# Design review: a nanobody against the C-glycoside deglycosidase beta subunit

The target is a C-glycoside deglycosidase beta subunit domain-containing protein from Microbacterium.

Target sequence: MLEREIIQNRGVENVVEGGEVTGFRFLVRMPNYRGVFARLIDGIEVRVGDLTWPREVPLWTLGGTQYTLAELKAAHLDVHWDLDEPAVITIPHAGGLAPGIHDIDVEIAIHAPYFPPPFRPSLFPSARKVTVIA

Starting nanobody, numbered sequentially: QVQLQESGGGLVQAGGSLRLSCAASGYPFSLLIMGWYRQAPGKEREFVAAINGGGNSGYADSVKGRFTISRDNAKNTVYLQMNSLKPEDTAVYYCAAFETDPFGPPYWGQGTQVTVSS

In silico complex, binder last:
Amino acid sequence: MLEREIIQNRGVENVVEGGEVTGFRFLVRMPNYRGVFARLIDGIEVRVGDLTWPREVPLWTLGGTQYTLAELKAAHLDVHWDLDEPAVITIPHAGGLAPGIHDIDVEIAIHAPYFPPPFRPSLFPSARKVTVIA
Amino acid sequence: QVQLQESGGGLVQAGGSLRLSCAASGYPFSLLIMGWYRQAPGKEREFVAAINGGGNSGYADSVKGRFTISRDNAKNTVYLQMNSLKPEDTAVYYCAAFETDPFGPPYWGQGTQVTVSS
Repeated sequence: MLEREIIQNRGVENVVEGGEVTGFRFLVRMPNYRGVFARLIDGIEVRVGDLTWPREVPLWTLGGTQYTLAELKAAHLDVHWDLDEPAVITIPHAGGLAPGIHDIDVEIAIHAPYFPPPFRPSLFPSARKVTVIA
Repeated sequence: QVQLQESGGGLVQAGGSLRLSCAASGYPFSLLIMGWYRQAPGKEREFVAAINGGGNSGYADSVKGRFTISRDNAKNTVYLQMNSLKPEDTAVYYCAAFETDPFGPPYWGQGTQVTVSS
């Protein structure tokens, strides 16, 4: 069941590949009143403490498939971020996050084709304290 | 349906000022992004200024420092104060309204003519 907040309090964990911690991941819900075709996702800026990843860097997992932002923008129309299914956001970061409490701030950007230029893309900020368990 | 009524256009000498108004109805006004666009003869409609329900605003580079967008939520009205007008500001000015859904098309007013003489 998805929480009301954009950043989900569950599912925060380090990513291990070949015995090495290569990054971390967390869950975000769709912030709008409807789902969106993947090609309308303009990215997610992520901050954890003093570290910042610009919106092009995080990887997106939708429906069990991982995409770069470039791949989302080129995606077929059957790739969709549904209202009731969170996206997994994966941040490449050697060593991941230390165990404990972290402040995660995000800003999700969704293409807003009709809005005036100063309000495009549509931006959805969220900030939350989350716990990383070893 | 959002309905928009513009007023305040006219003829003005270069360096002069005009204030455009646009009254909106048919939707909670505080939830609308309001904007002004303009179209000169033979050109595409272009963005001028916009303001959201919280009062944050943005401008086209060509009008920054000369034009000010504002809103009065009690009167359901958006304004465009145009100062230091230039002949290249001559156009039909359109009021636009945008619902909070970023995928919905805008609502447009009928337009008001602004003519700036040399």

All structures and binding changes here are computational predictions, not measurements.

## 1. N56S/P102I/G104S

N56S/P102I/G104S is predicted to boost binding and becomes the running best. In the binder's CDR3, Pro102 rests on target Ala112, Phe115 and Ser122. Ile102 keeps these, reaches target Asn32, Ile110 and Phe124, and makes a backbone hydrogen bond to Asn32, which also gains a hydrogen bond from binder Asp101.

Isoleucine offers a branched hydrophobic side chain and the backbone NH that proline lacks. It is the likeliest contributor, since binder positions 56 and 104 only graze the target, but the replacements are not tested separately.

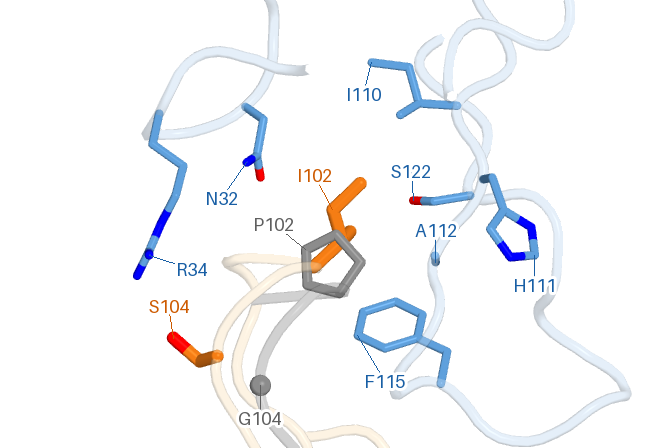
P102I/G104S near target Asn32, Arg34, Ile110 and Phe115, with old side chains gray, new ones orange and target residues blue. Only one of the repeated predictions is pictured each time, with dashes for its possible hydrogen bonds; the discussion ignores those that don't recur across predictions.

## 2. N52F/D101S/S104Y/P106W

N52F/D101S/S104Y/P106W is predicted to diminish binding sharply, leaving no reliable bound structure. In the running best, binder Asp101 forms a salt bridge with target Arg34, which serine cannot do. The other replacements add large rings where binder Asn52 meets target Phe119 and where binder Ser104 and Pro106 border target Tyr114. Lost charge pairing and crowding are both plausible causes.

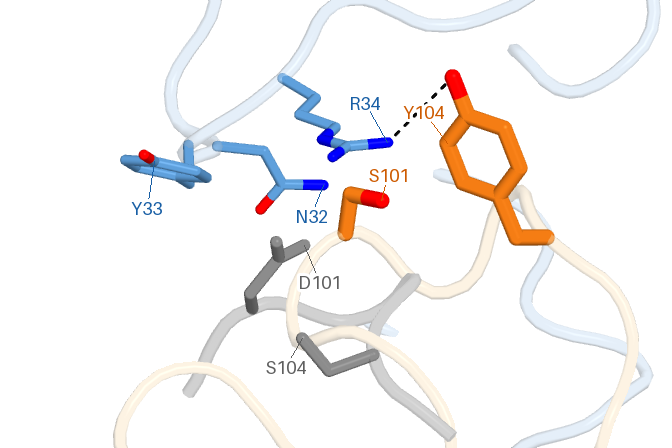
D101S/S104Y beside target Asn32, Tyr33 and Arg34.

## 3. I51L/S56D/F98D

With I51L/S56D/F98D, predicted binding diminishes greatly, and the nanobody cannot be placed with confidence. Binder Phe98 normally lies against target Tyr114, Phe115 and Pro116. Aspartate would trade that ring for a charge on a largely nonpolar surface. This seems more damaging than the CDR2 replacements, whose positions only brush target Phe119.

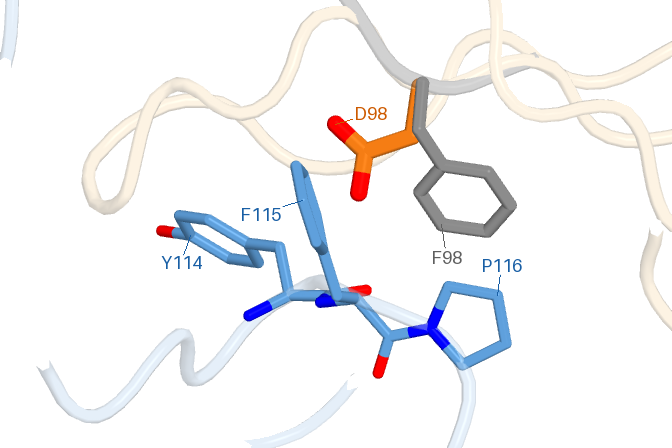
F98D, laid onto the earlier pose, with target Tyr114, Phe115 and Pro116.

## 4. S56N/I102L/S104A/P105L

S56N/I102L/S104A/P105L leaves predicted binding about level and is not kept. Binder Leu102 still meets target Asn32, Ile110, Phe115 and Ser122, but gives up Ala112 and Phe124, and the hydrogen bonds to Asn32 disappear. Binder Leu105 covers target Tyr114 as proline does, while positions 56 and 104 stay marginal. The remaining hydrophobic packing may be enough to hold the loop.

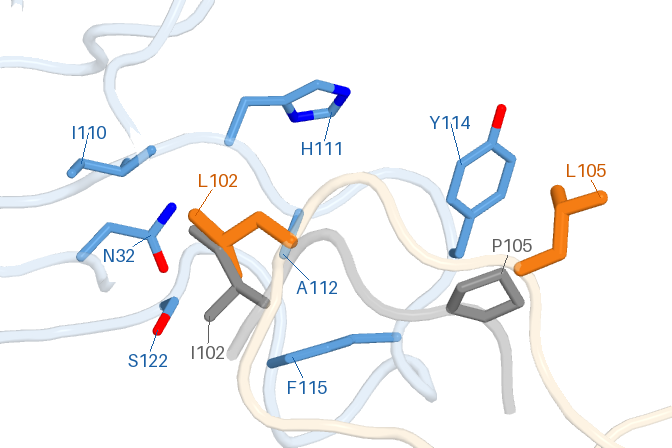
I102L/P105L among target Asn32, Ile110, Tyr114 and Phe115.

## 5. F98L/F103E/P106Y

F98L/F103E/P106Y is predicted to diminish binding severely, and no dependable complex emerges. Binder Phe103 occupies a site formed by target Asn32, Arg34, Val36, Leu40 and Pro113. Despite the arginine, much of this site is hydrophobic and probably suits glutamate poorly. Reshaping binder positions 98 and 106 could also upset the packing around target Tyr114.

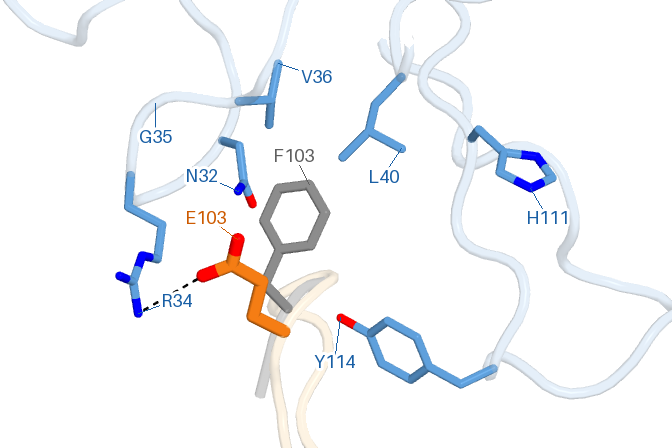
F103E with target Asn32, Arg34, Val36 and Leu40.

## 6. N52H/S56E/S57L/D101Y

For N52H/S56E/S57L/D101Y, the prediction is diminished binding, so the running best stands. Binder Tyr101 makes backbone hydrogen bonds to target Asn32 and Tyr33 and reaches Phe124, but the salt bridge to Arg34 is gone. Binder Ile102 loses its packing against target Asn32, Ile110 and Ala112, with binder Phe103 taking over Ile110 and Ala112. In CDR2, His52 and Glu56 lean on target Phe119. The new contacts apparently fail to repay the lost charge pair and the rearrangement.

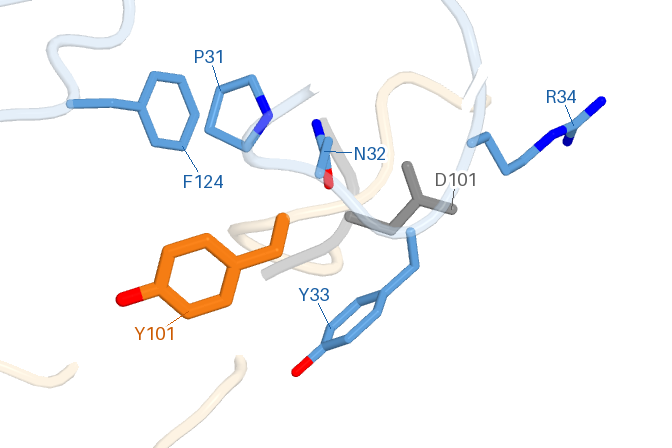
D101Y beside target Asn32, Tyr33, Arg34 and Phe124.

## 7. I51L/I102R/P105I

I51L/I102R/P105I greatly diminishes predicted binding and leaves the binding mode unresolved. Binder Ile102 sits among target Ile110, Ala112, Phe115 and Phe124, where a long, charged arginine would probably be costly to bury. The milder replacements, at binder position 51 near target Phe119 and position 105 on target Tyr114, may also contribute.

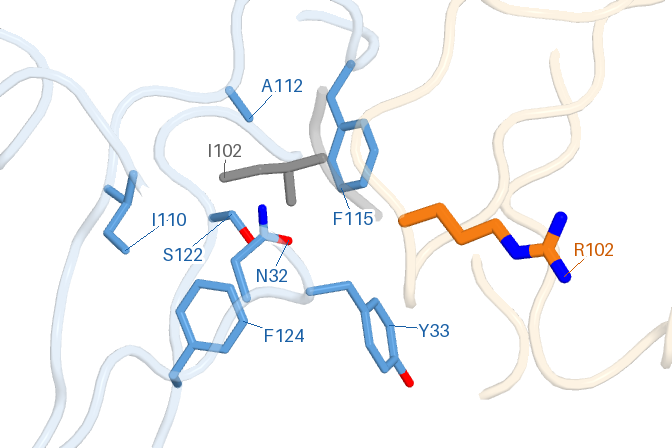
I102R, laid onto the earlier pose, with target Ile110, Ala112, Phe115 and Phe124.

## 8. E99P/T100M

Predicted binding is essentially unchanged by E99P/T100M, and the running best stays. Binder Met100 settles against target Tyr33, which threonine only skims, and position 99 remains at the fringe of target Phe115. Meanwhile binder Asp101 loses its hydrogen bond to target Asn32, and binder Ile102 its packing with target Ser122. Gains and losses may cancel.

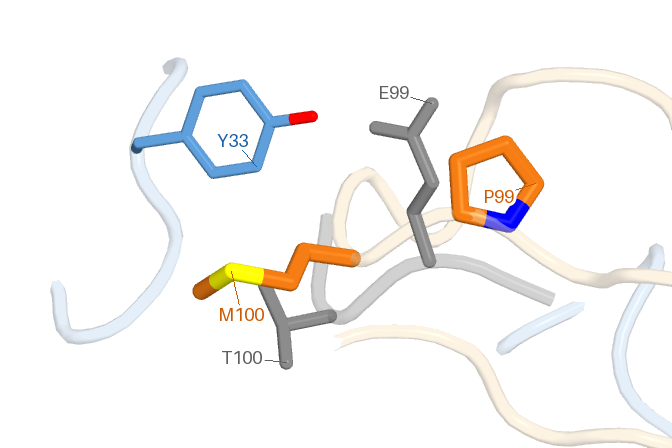
E99P/T100M with target Tyr33.

## 9. S30R/F103L

S30R/F103L is predicted to boost binding, and both replacements join the running best. Binder Leu103 retains target Arg34 and Pro113 but lacks phenylalanine's contacts with Asn32, Val36 and Leu40. Binder Asp101 now also packs against its salt-bridge partner, while binder Ile102 leaves target Ser122.

A smaller hydrophobic residue may let CDR3 settle better around target Arg34, though the contacts do not clearly explain the gain. Arg30 in CDR1 has no lasting target contact, but an indirect effect cannot be excluded.

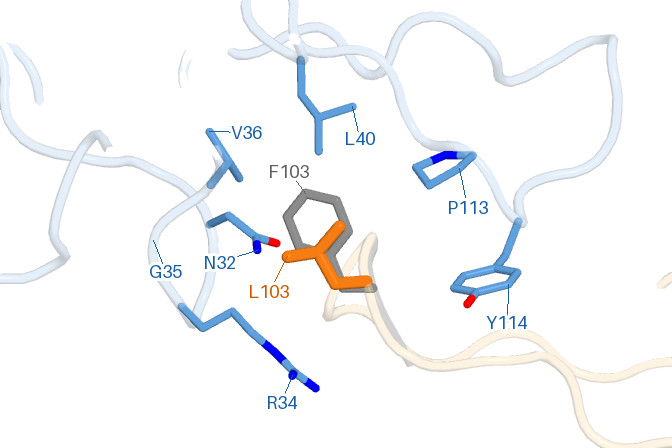
F103L among target Arg34, Val36, Leu40 and Pro113.

## 10. A50I/N52D/D101L

Under A50I/N52D/D101L, modelled binding diminishes steeply, with no trustworthy placement of the nanobody. Binder Ala50 fits against target Pro116 and Phe119, where isoleucine may be too large, and binder Asp52 would bring a charge to the same phenylalanine. Binder Leu101 can reproduce neither the salt bridge to target Arg34 nor a side-chain hydrogen bond to Asn32. Any of these could be responsible.

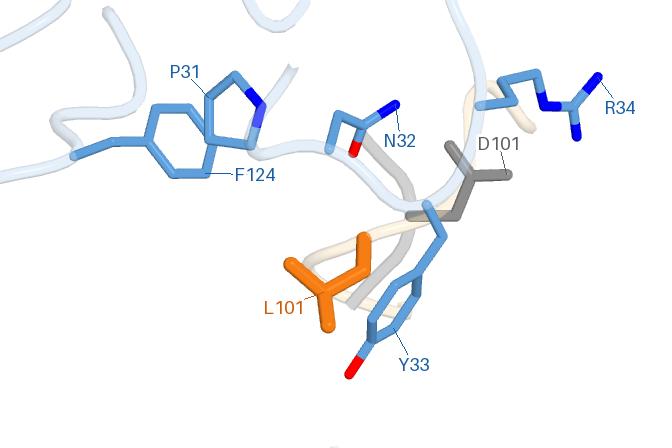
D101L, laid onto the earlier pose, with target Asn32, Tyr33 and Arg34.

## 11. I51G/G58L/L103Y/P105Y

I51G/G58L/L103Y/P105Y is predicted to diminish binding heavily and yields no convincing complex. Tyrosines add bulk where binder Leu103 meets target Arg34 and Pro113, and where binder Pro105 meets target Tyr114. In CDR2, Ile51 and Gly58 lie at the edge of target Phe119 and Pro118, respectively. Removing one side chain and adding another there could distort the nanobody itself.

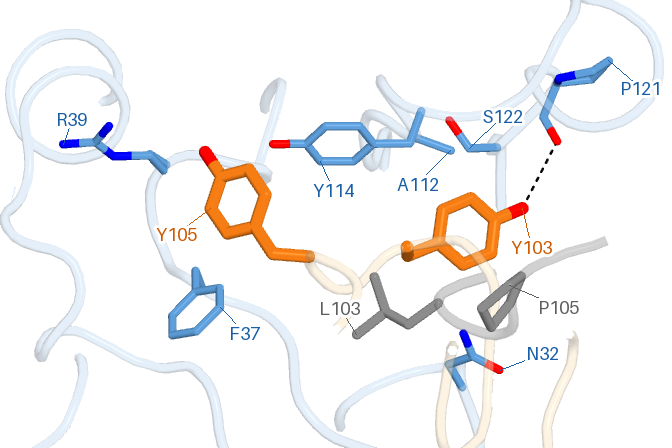
L103Y/P105Y with target Asn32, Phe37, Ala112 and Tyr114.

## 12. M34L/T100M

M34L/T100M makes no appreciable difference to predicted binding and is not adopted in this round. Binder position 34 in CDR1 has no consistent target contact with either side chain. Binder Thr100 already rests on target Tyr33 in the running best, and methionine simply preserves that contact.

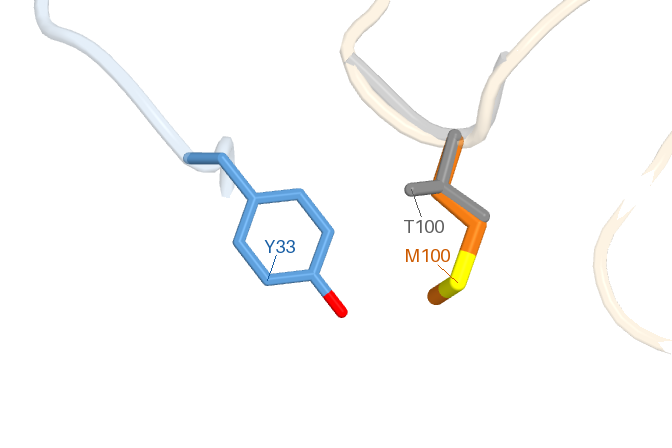
T100M next to target Tyr33.

## 13. A50R/S56I

A50R/S56I is expected to diminish binding drastically, and the bound arrangement becomes uncertain. Arginine is long and charged, a likely misfit where the small binder Ala50 meets target Pro116 and Phe119. Binder position 56 is more peripheral. Together with round 10, this suggests little spare room at position 50, although neither round isolates it.

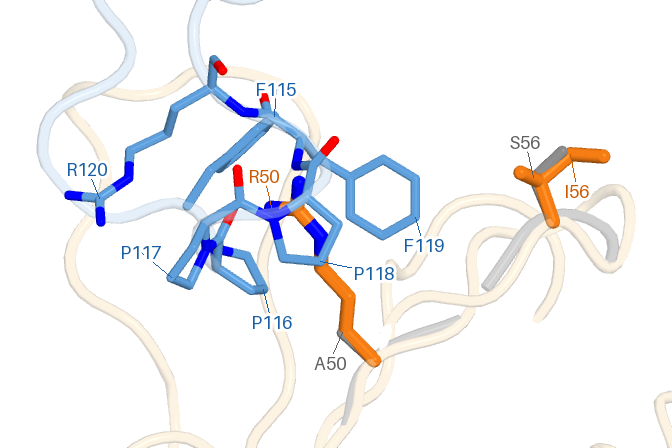
A50R/S56I, laid onto the earlier pose, along target Phe115 to Arg120.

## 14. P28T/M34L/E99P/T100M

P28T/M34L/E99P/T100M is predicted to boost binding, and the whole set is carried forward. Binder positions 28 and 34 make no stable target contact, and Pro99 only grazes target Phe115. Met100 gives up threonine's packing on target Tyr33 and just brushes Asn32, while binder Ile102 regains target Ser122.

These contacts explain little. Since E99P/T100M and M34L/T100M are neutral in earlier rounds, the gain may come from P28T or from a combined effect on loop shape.

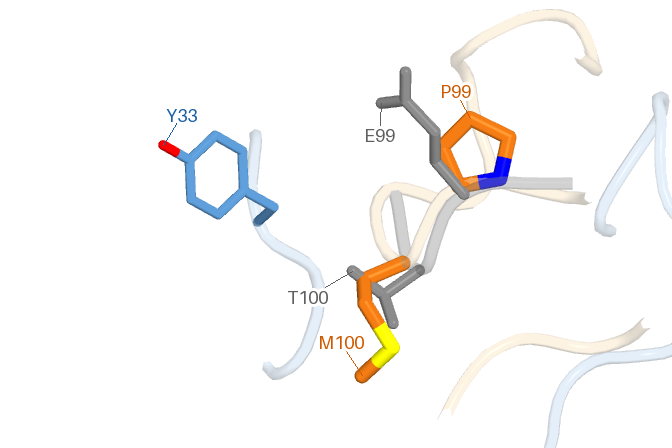
E99P/T100M shown with target Tyr33.

## 15. N52D/I102M/S104A/P105L

Predicted binding diminishes sharply with N52D/I102M/S104A/P105L. Binder Met102 keeps much of the hydrophobic packing but loses the backbone hydrogen bond to target Asn32. Binder Asp101 loses its own bond to Asn32 and its packing on target Tyr33, and binder Leu103 leaves target Arg34. Binder Asp52 stays against target Phe119.

S104A/P105L and the loss of those hydrogen bonds also occur in neutral round 4. Suspicion therefore falls on the charge at position 52 or the flexible methionine, though the background differs.

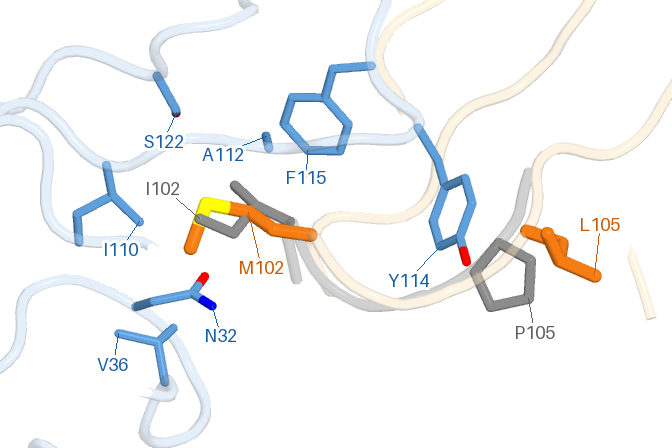
I102M/P105L among target Asn32, Ile110, Tyr114 and Phe115.

## 16. P99R/I102Y/S104A/P105L

P99R/I102Y/S104A/P105L is predicted to diminish binding strongly, with no well-defined complex. A rigid tyrosine ring may not fit the space that binder Ile102 fills between target Asn32, Ile110, Ala112 and Phe115. Replacing binder Pro99 also removes a backbone restraint and adds a positive charge near target Phe115, so the cause remains open.

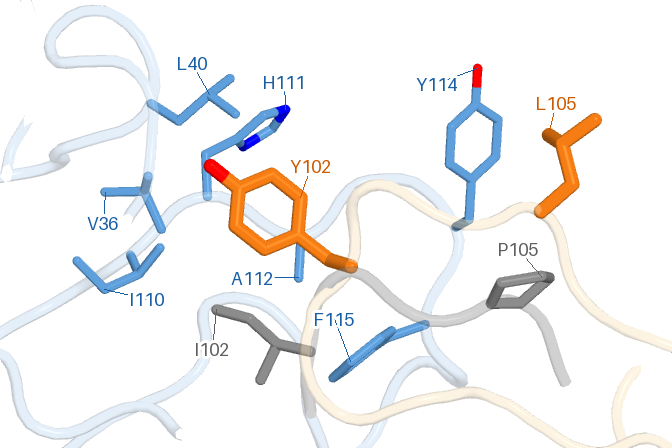
I102Y/P105L with target Ile110, Ala112, Tyr114 and Phe115.

## 17. I51V/S56F/S104G

I51V/S56F/S104G diminishes computed binding by a wide margin. Binder Phe56 gains packing against target Phe119, while Val51 remains marginal. Binder Gly104 loses serine's light touch on target Arg34, and binder Ile102 slips off target Ser122. Such modest changes do not account for so large a drop, although glycine might loosen CDR3.

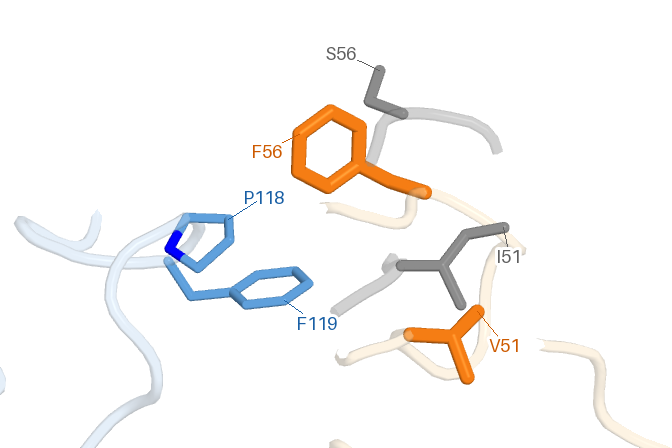
I51V/S56F beside target Pro118 and Phe119.

## 18. I33F/F98I/L103E/P105F

I33F/F98I/L103E/P105F is predicted to diminish binding greatly and is set aside. Binder Ile98 loses the contact with target Tyr114, though binder Phe105 still meets that ring. Binder Glu103 exchanges target Arg34 and Pro113 for Leu40. In CDR1, Phe33 keeps isoleucine's partners and Leu32 gains target Phe115, but binder Ala50 and Asn52 lose target Phe119, perhaps displaced by the larger ring. Binder Asp101 also loses its hydrogen bond to target Asn32, so the damage appears widely spread.

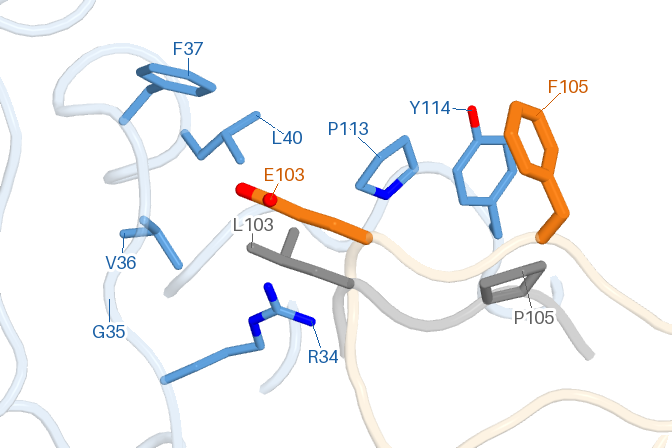
L103E/P105F with target Arg34, Leu40, Pro113 and Tyr114.

## The resulting design

The overall best comes from round 14 and is predicted to bind far better than the starting nanobody. It carries P28T/S30R/M34L/N56S/E99P/T100M/P102I/F103L/G104S, accumulated in rounds 1, 9 and 14.

Final sequence: QVQLQESGGGLVQAGGSLRLSCAASGYTFRLLILGWYRQAPGKEREFVAAINGGGSSGYADSVKGRFTISRDNAKNTVYLQMNSLKPEDTAVYYCAAFPMDILSPPYWGQGTQVTVSS

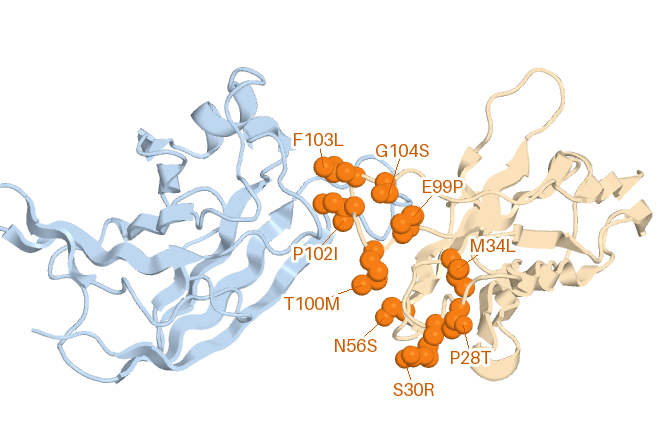
The final complex, with the target pale blue, the binder pale orange and side chains that differ from the start as orange spheres.

## What this target wants from a binder

The predictions favor close, mostly nonpolar packing around the target loop from Tyr114 to Phe119. Binder Ile33, framework Phe47, a small Ala50 and a neutral Asn52 cover its prolines and phenylalanines. An aromatic Phe98 spans target Tyr114 to Pro116, and binder Pro105 and Pro106 rest on target Tyr114.

In the middle of CDR3, they favor an acid followed by two aliphatic residues. Binder Asp101 pairs with target Arg34. Binder Ile102 fills the patch at target Ile110, Ala112 and Phe115 while its backbone bonds to Asn32, and leucine appears tolerable in its place. Binder Leu103 lies against target Arg34 and Pro113.

The predictions disfavor designs that remove binder Asp101, enlarge position 50, put charge at positions 52, 98, 102 or 103, or add aromatic bulk to CDR3. Every round changes several residues, so these preferences are inferred from combinations, and added contact alone is a poor guide to predicted binding.